Client: The target is a DUF7053 domain-containing protein from Dothideomycetes: MFSFNTTAKLHHVTALPVGTTFEAAMEKLQNHDLLMKLDPELHSYETLAPEDATPNTKRYKVTDHMHALPKGLWESTVTFESQITNTDDGVIWVIKAPLGLVQHTSWTVVRNADAGKGKGKEKAADGEESADGEESTQEQSELSLVEEVEIKASRLLVGTVKSKCEENWRGVHGRFIGHLQGVPVKA

The starting nanobody, numbered sequentially along its chain, is: QVQLQESGGGLVQAGGSLRLSCAASERITEDMSFGWFRQGPGKEREFAAAIILIVGRTYYADSVKGRFTISRDNDKNTVYLQMNSLKPDDTAVYYCAARKRPRLRGLGREETYDYWGQGTQVTVSS

A model of the two together, with the target as the first chain:
């Protein structure tokens, strides 16, 4: 078998509820327990020792349920490492899973004024200009969650993982929004 | 505090190449981001390139995209700017900048960076 690693990329944008402040969104987004529980298949996780190379990164050994067997008979699980880094404008979530799968996800809270005004956003490294948003600071309810996903895996695996991400992202974002609105998310 | 030292500047003919180096006084961690800015004669300082180390994500100004490459070498505690196909308009003082706290956007803004080098002169003759 001659499989080579390849990369798939996804980009998703979800408008946050009217009245959501940047600070409120960041508080929830940087709650790692909350983030991991957005996955309905989460079984458990444990905190791992930090690494000197990534002092702002928390490491977790995560165990998810796998539904390869009939429910109620027995339970299969998979274990992987999540590395979650809080940033000034969001969170970076790196998953290192079996079979050489590496997934880099970033979630960023951005102003809709940039997204609503700037379809075809500039491609320079400074891809957003928050200075123009100063005049519209009273529109704090106009925020969006921007998700960027990069999946690196074998050619045989990357398509399946990409398809699962495309199937599930609206549900994940919806559960996050539930937390912003104070709706209990089922444990 | 992080101190940054640029090197590798000099005089080069148009079409040539140079590699700039930015050495950091502290060990570079994956949480850091680096940027290169430049200031040409009579111009305001402008963004050239940036890298977010933790995800390896790079950004370039349109004026240098395809010609410049930012990279890092953690073994030598150094970030590089490889500059190819140089033009007289690339003549400038080049500054390395760094940020310890991670940020995903706004890496082309000078205000994003907390630490700056002294600069190294690049002169591209026609």
């Amino acid at each position: 078998m001659f499989s080579f690693n390849t990369t798939a990329k996804l980009h998703h944008v979800t408008a946050l509820p009217v009245g959501t402040t940047f600070e409120a969104a960041m508080e929830k987004l940087q709650n790692h327990d909350l983030l991991m529980k957005l996955d309905p298949e989460l079984h458990s996780y444990e905190t791992l020792a930090p690494e000197d190379a990534t002092p702002n990164t928390k490491r977790y050994k995560v165990t998810d349920h796998m539904h390869a067997l009939p429910k109620g008979l027995w339970e299969s699980t998979v274990t992987f490492e999540s590395q979650i880094t809080n940033t000034d404008d969001g969170v970076i979530w790196v998953i290192k899973a079996p079979l050489g799968l590496v997934q880099h996800t970033s979630w960023t809270v951005v102003r809709n004024a940039d997204a609503g005004k700037g379809k075809g956003k500039e491609k320079a490294a400074d891809g957003e200009e928050s200075a123009d948003g100063e005049e519209s600071t009273q529109e704090q309810s106009e925020l969006s969650l921007v998700e960027e996903v990069e999946i690196k895996a074998s050619r045989l695996l990357v398509g399946t993982v990409k398809s699962k991400c495309e199937e599930n992202w609206r549900g994940v974002h919806g559960r996050f929004i539930g937390h912003l609105q104070g709706v209990p998310v089922k444990a | 505090q992080v101190q940054l030292q640029e090197s590798g500047g000099g005089l080069v003919q148009a079409g040539g190449s140079l590699r700039l180096s930015c050495a950091a006084s502290e060990r570079i961690t994956e949480d850091m981001s680096f940027g290169w800015f430049r200031q040409g004669p009579g111009k305001e300082r402008e963004f050239a390139a940036a890298i977010i180390l933790i995800v390896g994500r790079t950004y370039y100004a349109d004026s240098v995209k395809g010609r410049f490459t930012i990279s890092r070498d953690n073994d030598k505690n150094t970030v590089y700017l490889q500059m190819n196909s140089l033009k007289p308009d690339d003549t400038a003082v080049y500054y390395c900048a760094a940020r310890k706290r991670p940020r995903l956007r706004g890496l082309g803004r000078e205000e994003t960076y907390d630490y700056w080098g002294q600069g190294t002169q690049v002169t591209v003759s026609s």

Consultant: All structures and outcomes here come from comparing computer predictions of the interface, not from measurements.

Client: The first step is R99K+R101K in CDR3. Both arginines form salt bridges with the target's Asp88. What happens?

Consultant: The variant is a better predicted binder, so both mutations stay. The lysines keep the salt bridges in a shifted pose. Lys101 also packs against target Thr87, while binder Arg103 and Leu104 reach target Asp88 and Thr108, respectively. Slimmer positive side chains may let the loop settle closer.

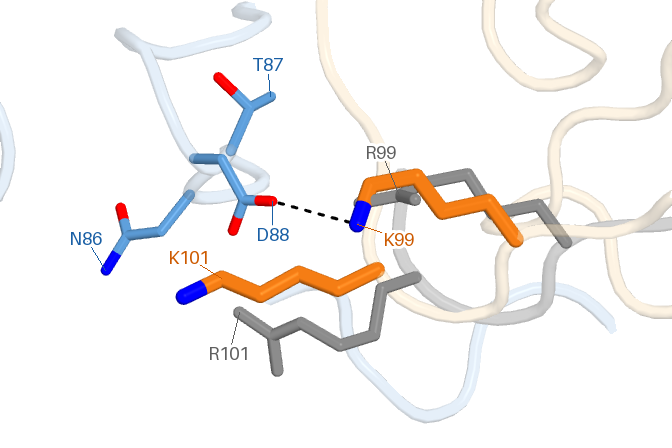
R99K+R101K near target Thr87 and Asp88, with old side chains gray, new ones orange and target residues blue. Throughout, dashed lines are the polar contacts of just the one model drawn; the text goes by what most predictions agree on, which may be fewer bonds.

Client: What about T29V+K101E? Thr29 in CDR1 rests on target Pro55, and Lys101 contacts target Thr87 and Asp88.

Consultant: It scores far below the best design so far. Val29 still meets Pro55, but Glu101 has no lasting contact and the pose moves. A negative charge beside Asp88 is the likely problem, though the mutations aren't separated here.

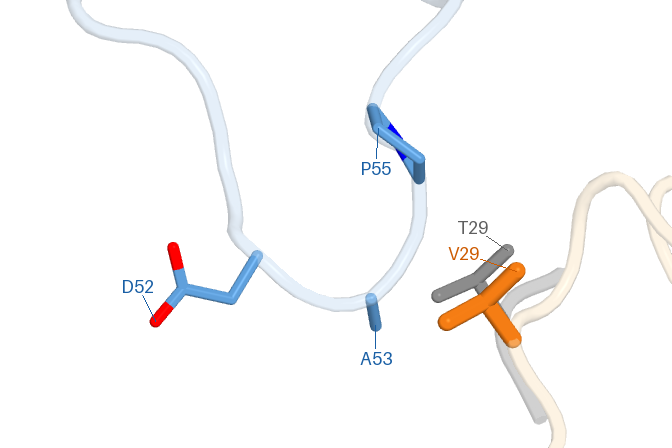
T29V near target Ala53 and Pro55.

Client: And D31G+R57Y+K99R? Asp31 in CDR1 lies against target Thr54, Pro55 and Asn56, hydrogen-bonding to Asn56. Arg57 in CDR2 bonds to target Ser106 and Glu148, and Lys99 pairs with Asp88.

Consultant: The modelled interface deteriorates sharply. Arg99 keeps the salt bridge, but Gly31 only grazes Asn56, and Tyr57 scarcely reaches target His104 and Glu150. Lost polar contacts in both CDR1 and CDR2 could be responsible.

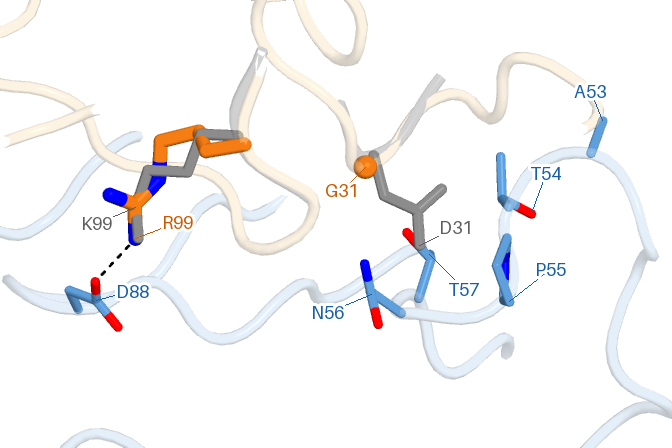
D31G+K99R with target Ala53 through Thr57 and Asp88.

Client: How does D31K+V55T fare? It reverses the charge beside target Asn56 and replaces a CDR2 valine touching target His104.

Consultant: It comes out far behind in the prediction. No reliable placement emerges, so there are no new contacts to interpret. Lysine cannot accept hydrogen bonds as aspartate's side chain does, and threonine is more polar than valine; either might matter.

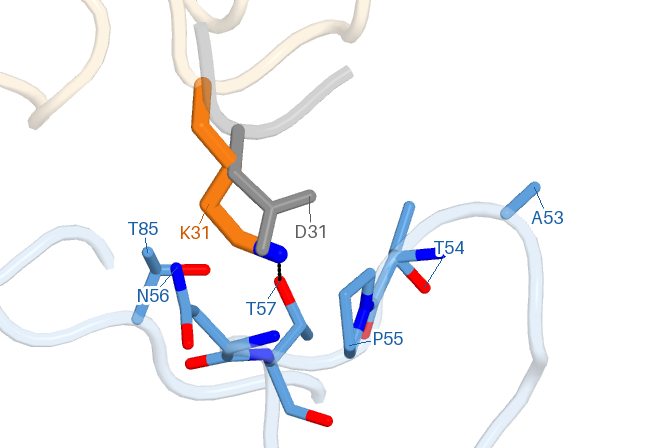
D31K near target Thr54, Pro55 and Asn56.

Client: What of D31I+K100Q? Asp31 hydrogen-bonds to target Asn56, which Lys100 in CDR3 merely brushes.

Consultant: This is a much poorer predicted binder. Ile31 touches Asn56 without hydrogen bonds, and Gln100 finds no stable partner. The pose changes, with binder Thr29 and Glu30 losing their packing on target Pro55 and Ala53. That suggests Asp31 helps hold CDR1 in place.

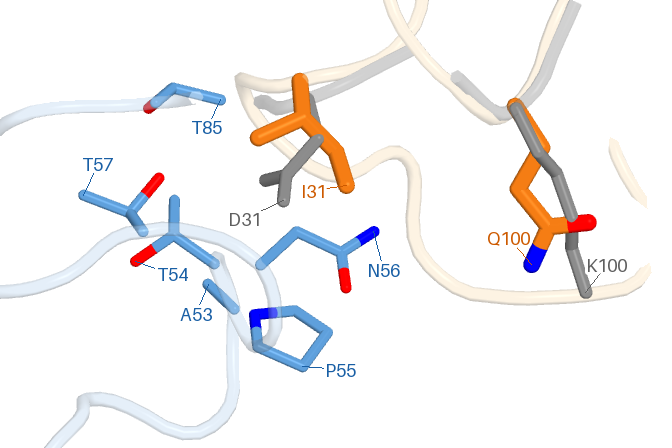
D31I+K100Q near target Ala53 through Thr57.

Client: What does V55I do alone? Val55 sits against target His104.

Consultant: The modelled interface improves, and V55I joins the two lysines. Ile55 packs against both Ile92 and His104 of the target, and its backbone hydrogen-bonds to His104. The extra carbon probably fills space over these strands while keeping the contact hydrophobic.

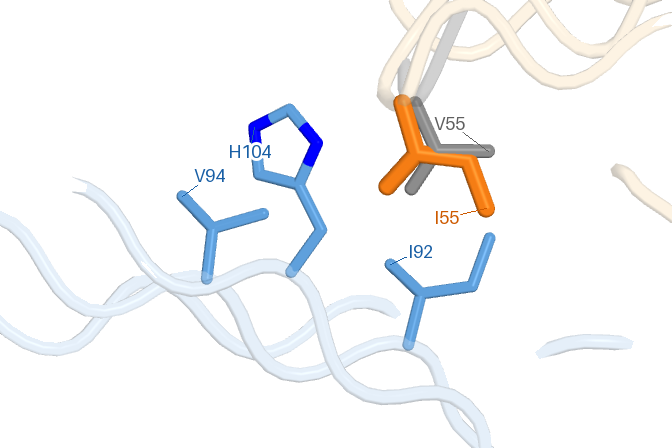
V55I with target Ile92, Val94 and His104.

Client: Next is R105D in CDR3. Arg105 touches target Val110, hydrogen-bonds to the backbone of target Asp114, and uses its own backbone to bond to target Asp89.

Consultant: It scores about level with the best design so far and isn't adopted. Asp105 loses the Asp114 bond but keeps the Asp89 and Val110 contacts. Tolerating a charge reversal suggests the backbone matters more here than the charge.

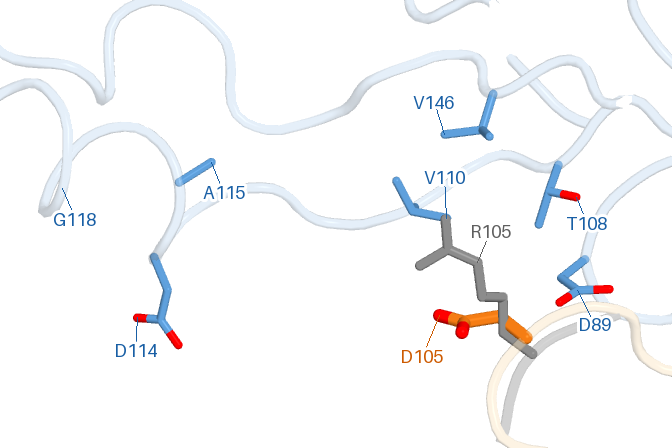
R105D with target Asp89, Val110 and Asp114.

Client: And T29V by itself, where threonine rests on target Pro55?

Consultant: The prediction is essentially unchanged, so Thr29 stays. The similarly shaped valine touches target Ala53 and Pro55, and the hydroxyl seems dispensable. This also points toward K101E as the cause of the earlier drop.

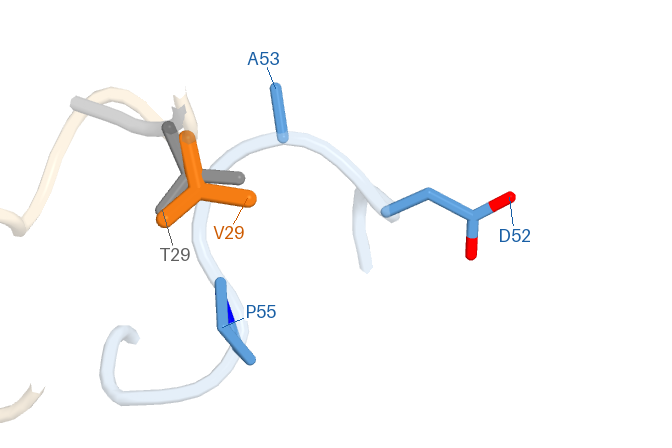
T29V beside target Asp52, Ala53 and Pro55.

Client: What about T29V+R103Y? Besides the change at target Pro55, it replaces a CDR3 arginine lying against target Asp88.

Consultant: That pair falls far behind in the prediction. Val29 keeps Pro55 and Tyr103 touches target Asp88 and Asp89, but the pose shifts and binder Pro102 loses its backbone hydrogen bond to Asp88. Since T29V alone is neutral, R103Y is the probable cause: a bulky, uncharged ring may suit this acidic loop poorly.

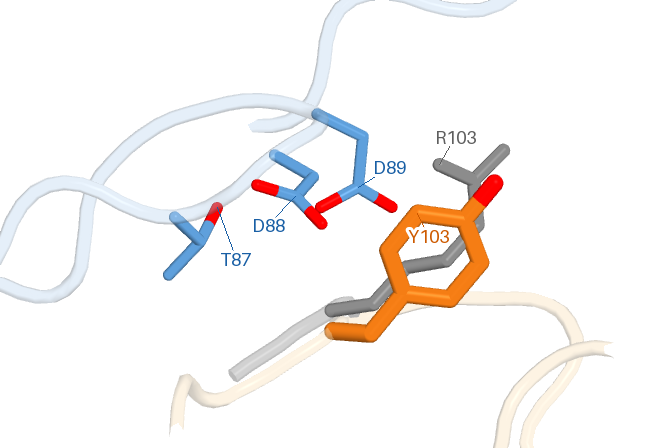
R103Y with target Thr87, Asp88 and Asp89.

Client: How about D31G+L104F+G108A? Asp31 bonds to target Asn56. In CDR3, Leu104 nestles among target Thr87, Gly90, Ile92, Ser106 and Thr108, while Gly108 skims target Ala124 and Ala125.

Consultant: It scores far below the best design so far. Gly31 hardly reaches Asn56, and Ala108 makes no consistent contact. Phe104 occupies much the same patch, but the binder moves and its Ile55 loses the Ile92 packing and His104 hydrogen bond. Crowding by the ring, losing Asp31, or both could explain it.

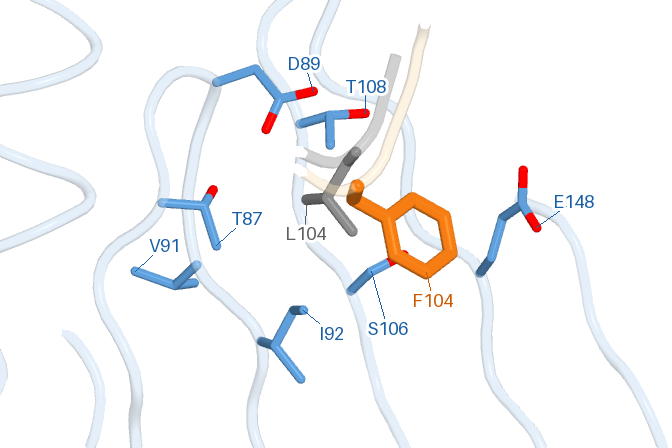
L104F among target Thr87, Ile92, Ser106, Thr108 and Glu148.

Client: And D31F+R57H+K101Y? On the target, Asp31 engages Asn56, Arg57 engages Ser106 and Glu148, and Lys101 engages Thr87 and Asp88.

Consultant: The result is a far poorer predicted binder, with no trustworthy docked arrangement. Replacing charged residues with rings in all three CDRs plausibly removes too many polar contacts, but no single mutation can be blamed.

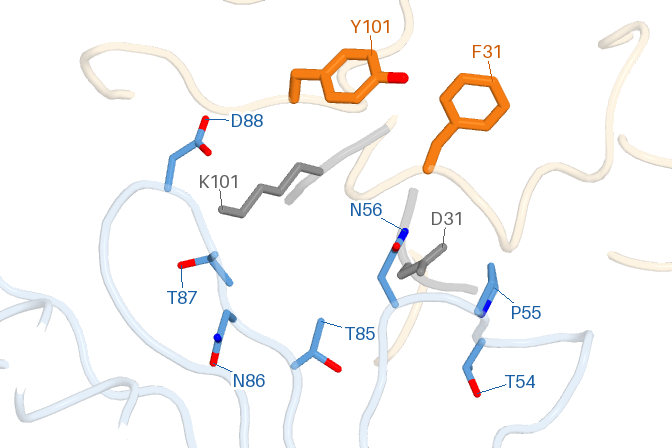
D31F+K101Y laid onto the earlier design's pose, near target Asn56, Thr87 and Asp88.

Client: What happens with S33A+E110P+T112V? Ser33 is in CDR1, the other two are in CDR3, and none touches the target consistently.

Consultant: It comes out ahead in the prediction, and all three are carried forward. The new residues make no lasting target contact either. Elsewhere, binder Arg103 gains a salt bridge with target Asp88, while some contacts go, including part of Asp31's hydrogen bonding to target Asn56. The contacts don't clearly explain the gain; an effect on loop shape is possible.

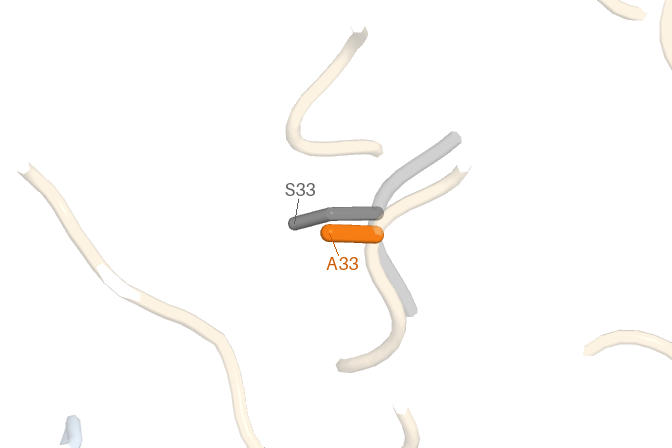
S33A, with no target residue close enough to be drawn.

Client: What of R103G+R105K? Arg103 now pairs with target Asp88, and Arg105 contacts target Asp89 and Val110.

Consultant: The modelled interface deteriorates greatly. Gly103 only brushes the acidic loop. Lys105 keeps the backbone bond but leaves Val110 and sits near the target's positive Arg111. The lost salt bridge, glycine's flexibility and charge repulsion may all contribute.

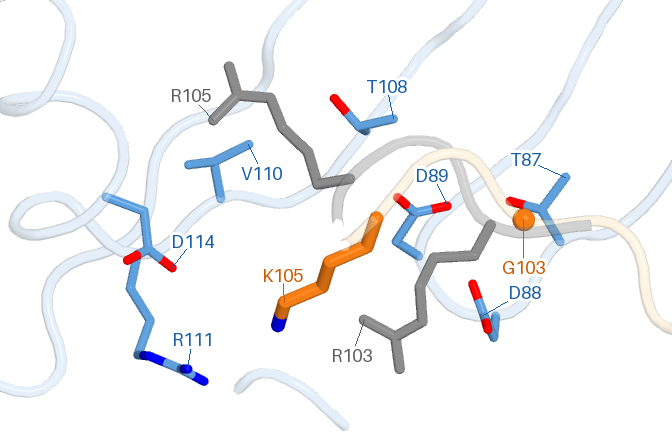
R103G+R105K with target Asp88, Asp89, Val110 and Arg111.

Client: And L104I? Leu104 packs against target Thr87, Ile92, Ser106 and Thr108, with a backbone bond to Asp89.

Consultant: It comes out roughly even, so leucine remains. Ile104 keeps the bond and most of the packing, trading target Thr108 for Gly90. The patch apparently accepts either branching pattern.

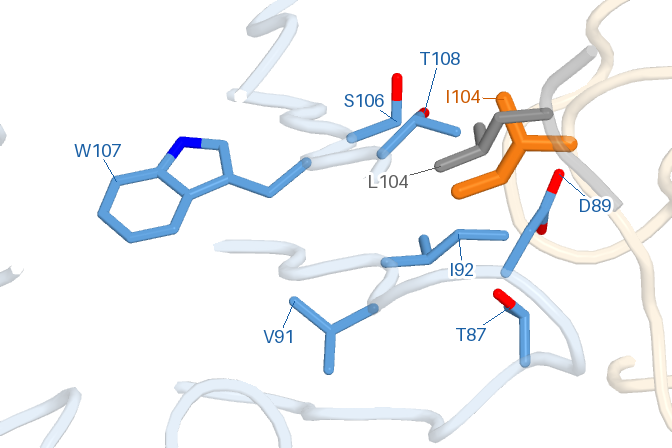
L104I among target Thr87, Ile92, Ser106 and Thr108.

Client: How does T29N+R57N+L104M do? Thr29 touches target Pro55, Arg57 hydrogen-bonds to target Ser106, and Leu104 covers the patch around Ile92.

Consultant: It scores about the same as the best design so far and isn't kept. Asn29 stays on Pro55, Asn57 loses steady contact, and Met104 retains the backbone bond and most of the packing. Arg57's bond looks dispensable, unless the other mutations compensate.

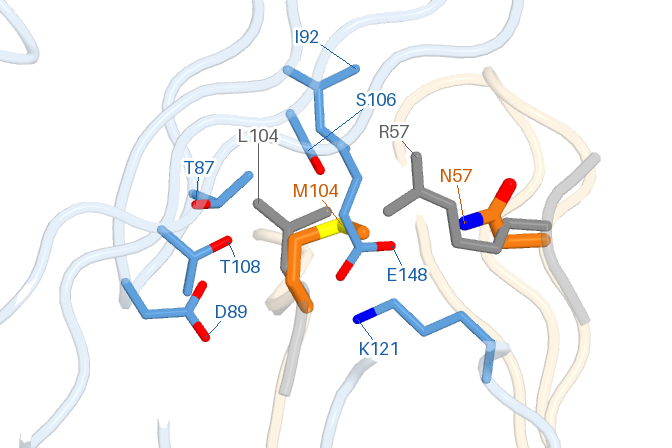
R57N+L104M with target Ile92, Ser106, Thr108 and Glu148.

Client: Which design is best overall?

Consultant: The one carrying S33A+V55I+R99K+R101K+E110P+T112V, a far better predicted binder than the start, with a confidently modelled interface: QVQLQESGGGLVQAGGSLRLSCAASERITEDMAFGWFRQGPGKEREFAAAIILIIGRTYYADSVKGRFTISRDNDKNTVYLQMNSLKPDDTAVYYCAAKKKPRLRGLGRPEVYDYWGQGTQVTVSS

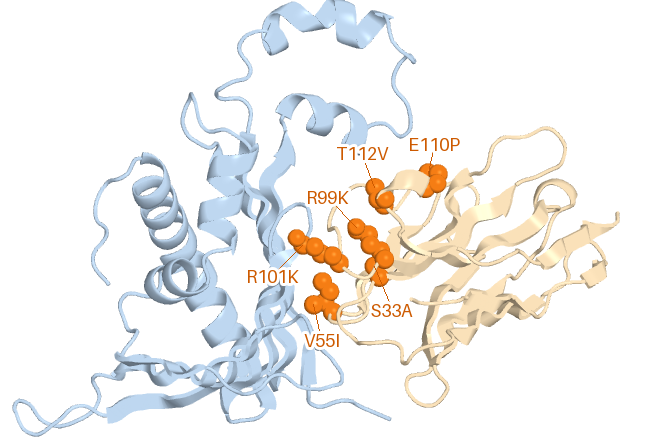
The final complex, with the target pale blue, the binder pale orange and side chains that differ from the start as orange spheres.

Client: So what does this target want from a binder?

Consultant: The predictions favor positive CDR3 side chains around target Asp88: lysines at 99 and 101, which together outscore arginines, and arginine at 103. The backbones of binder Pro102, Leu104 and Arg105 hydrogen-bond to the same acidic loop. Over the strands around target Ile92, they favor aliphatic packing, with isoleucine at 55 and leucine, isoleucine or perhaps methionine at 104.

In CDR1, they favor keeping Asp31 against target Asn56. Every variant replacing it falls far behind, though each carries other mutations too. Binder position 29 is tolerant, and 105 accepts aspartate. The changes to avoid, judging from combined mutations, are an acid at 101, tyrosine or glycine at 103, and removing polar contacts from several loops at once.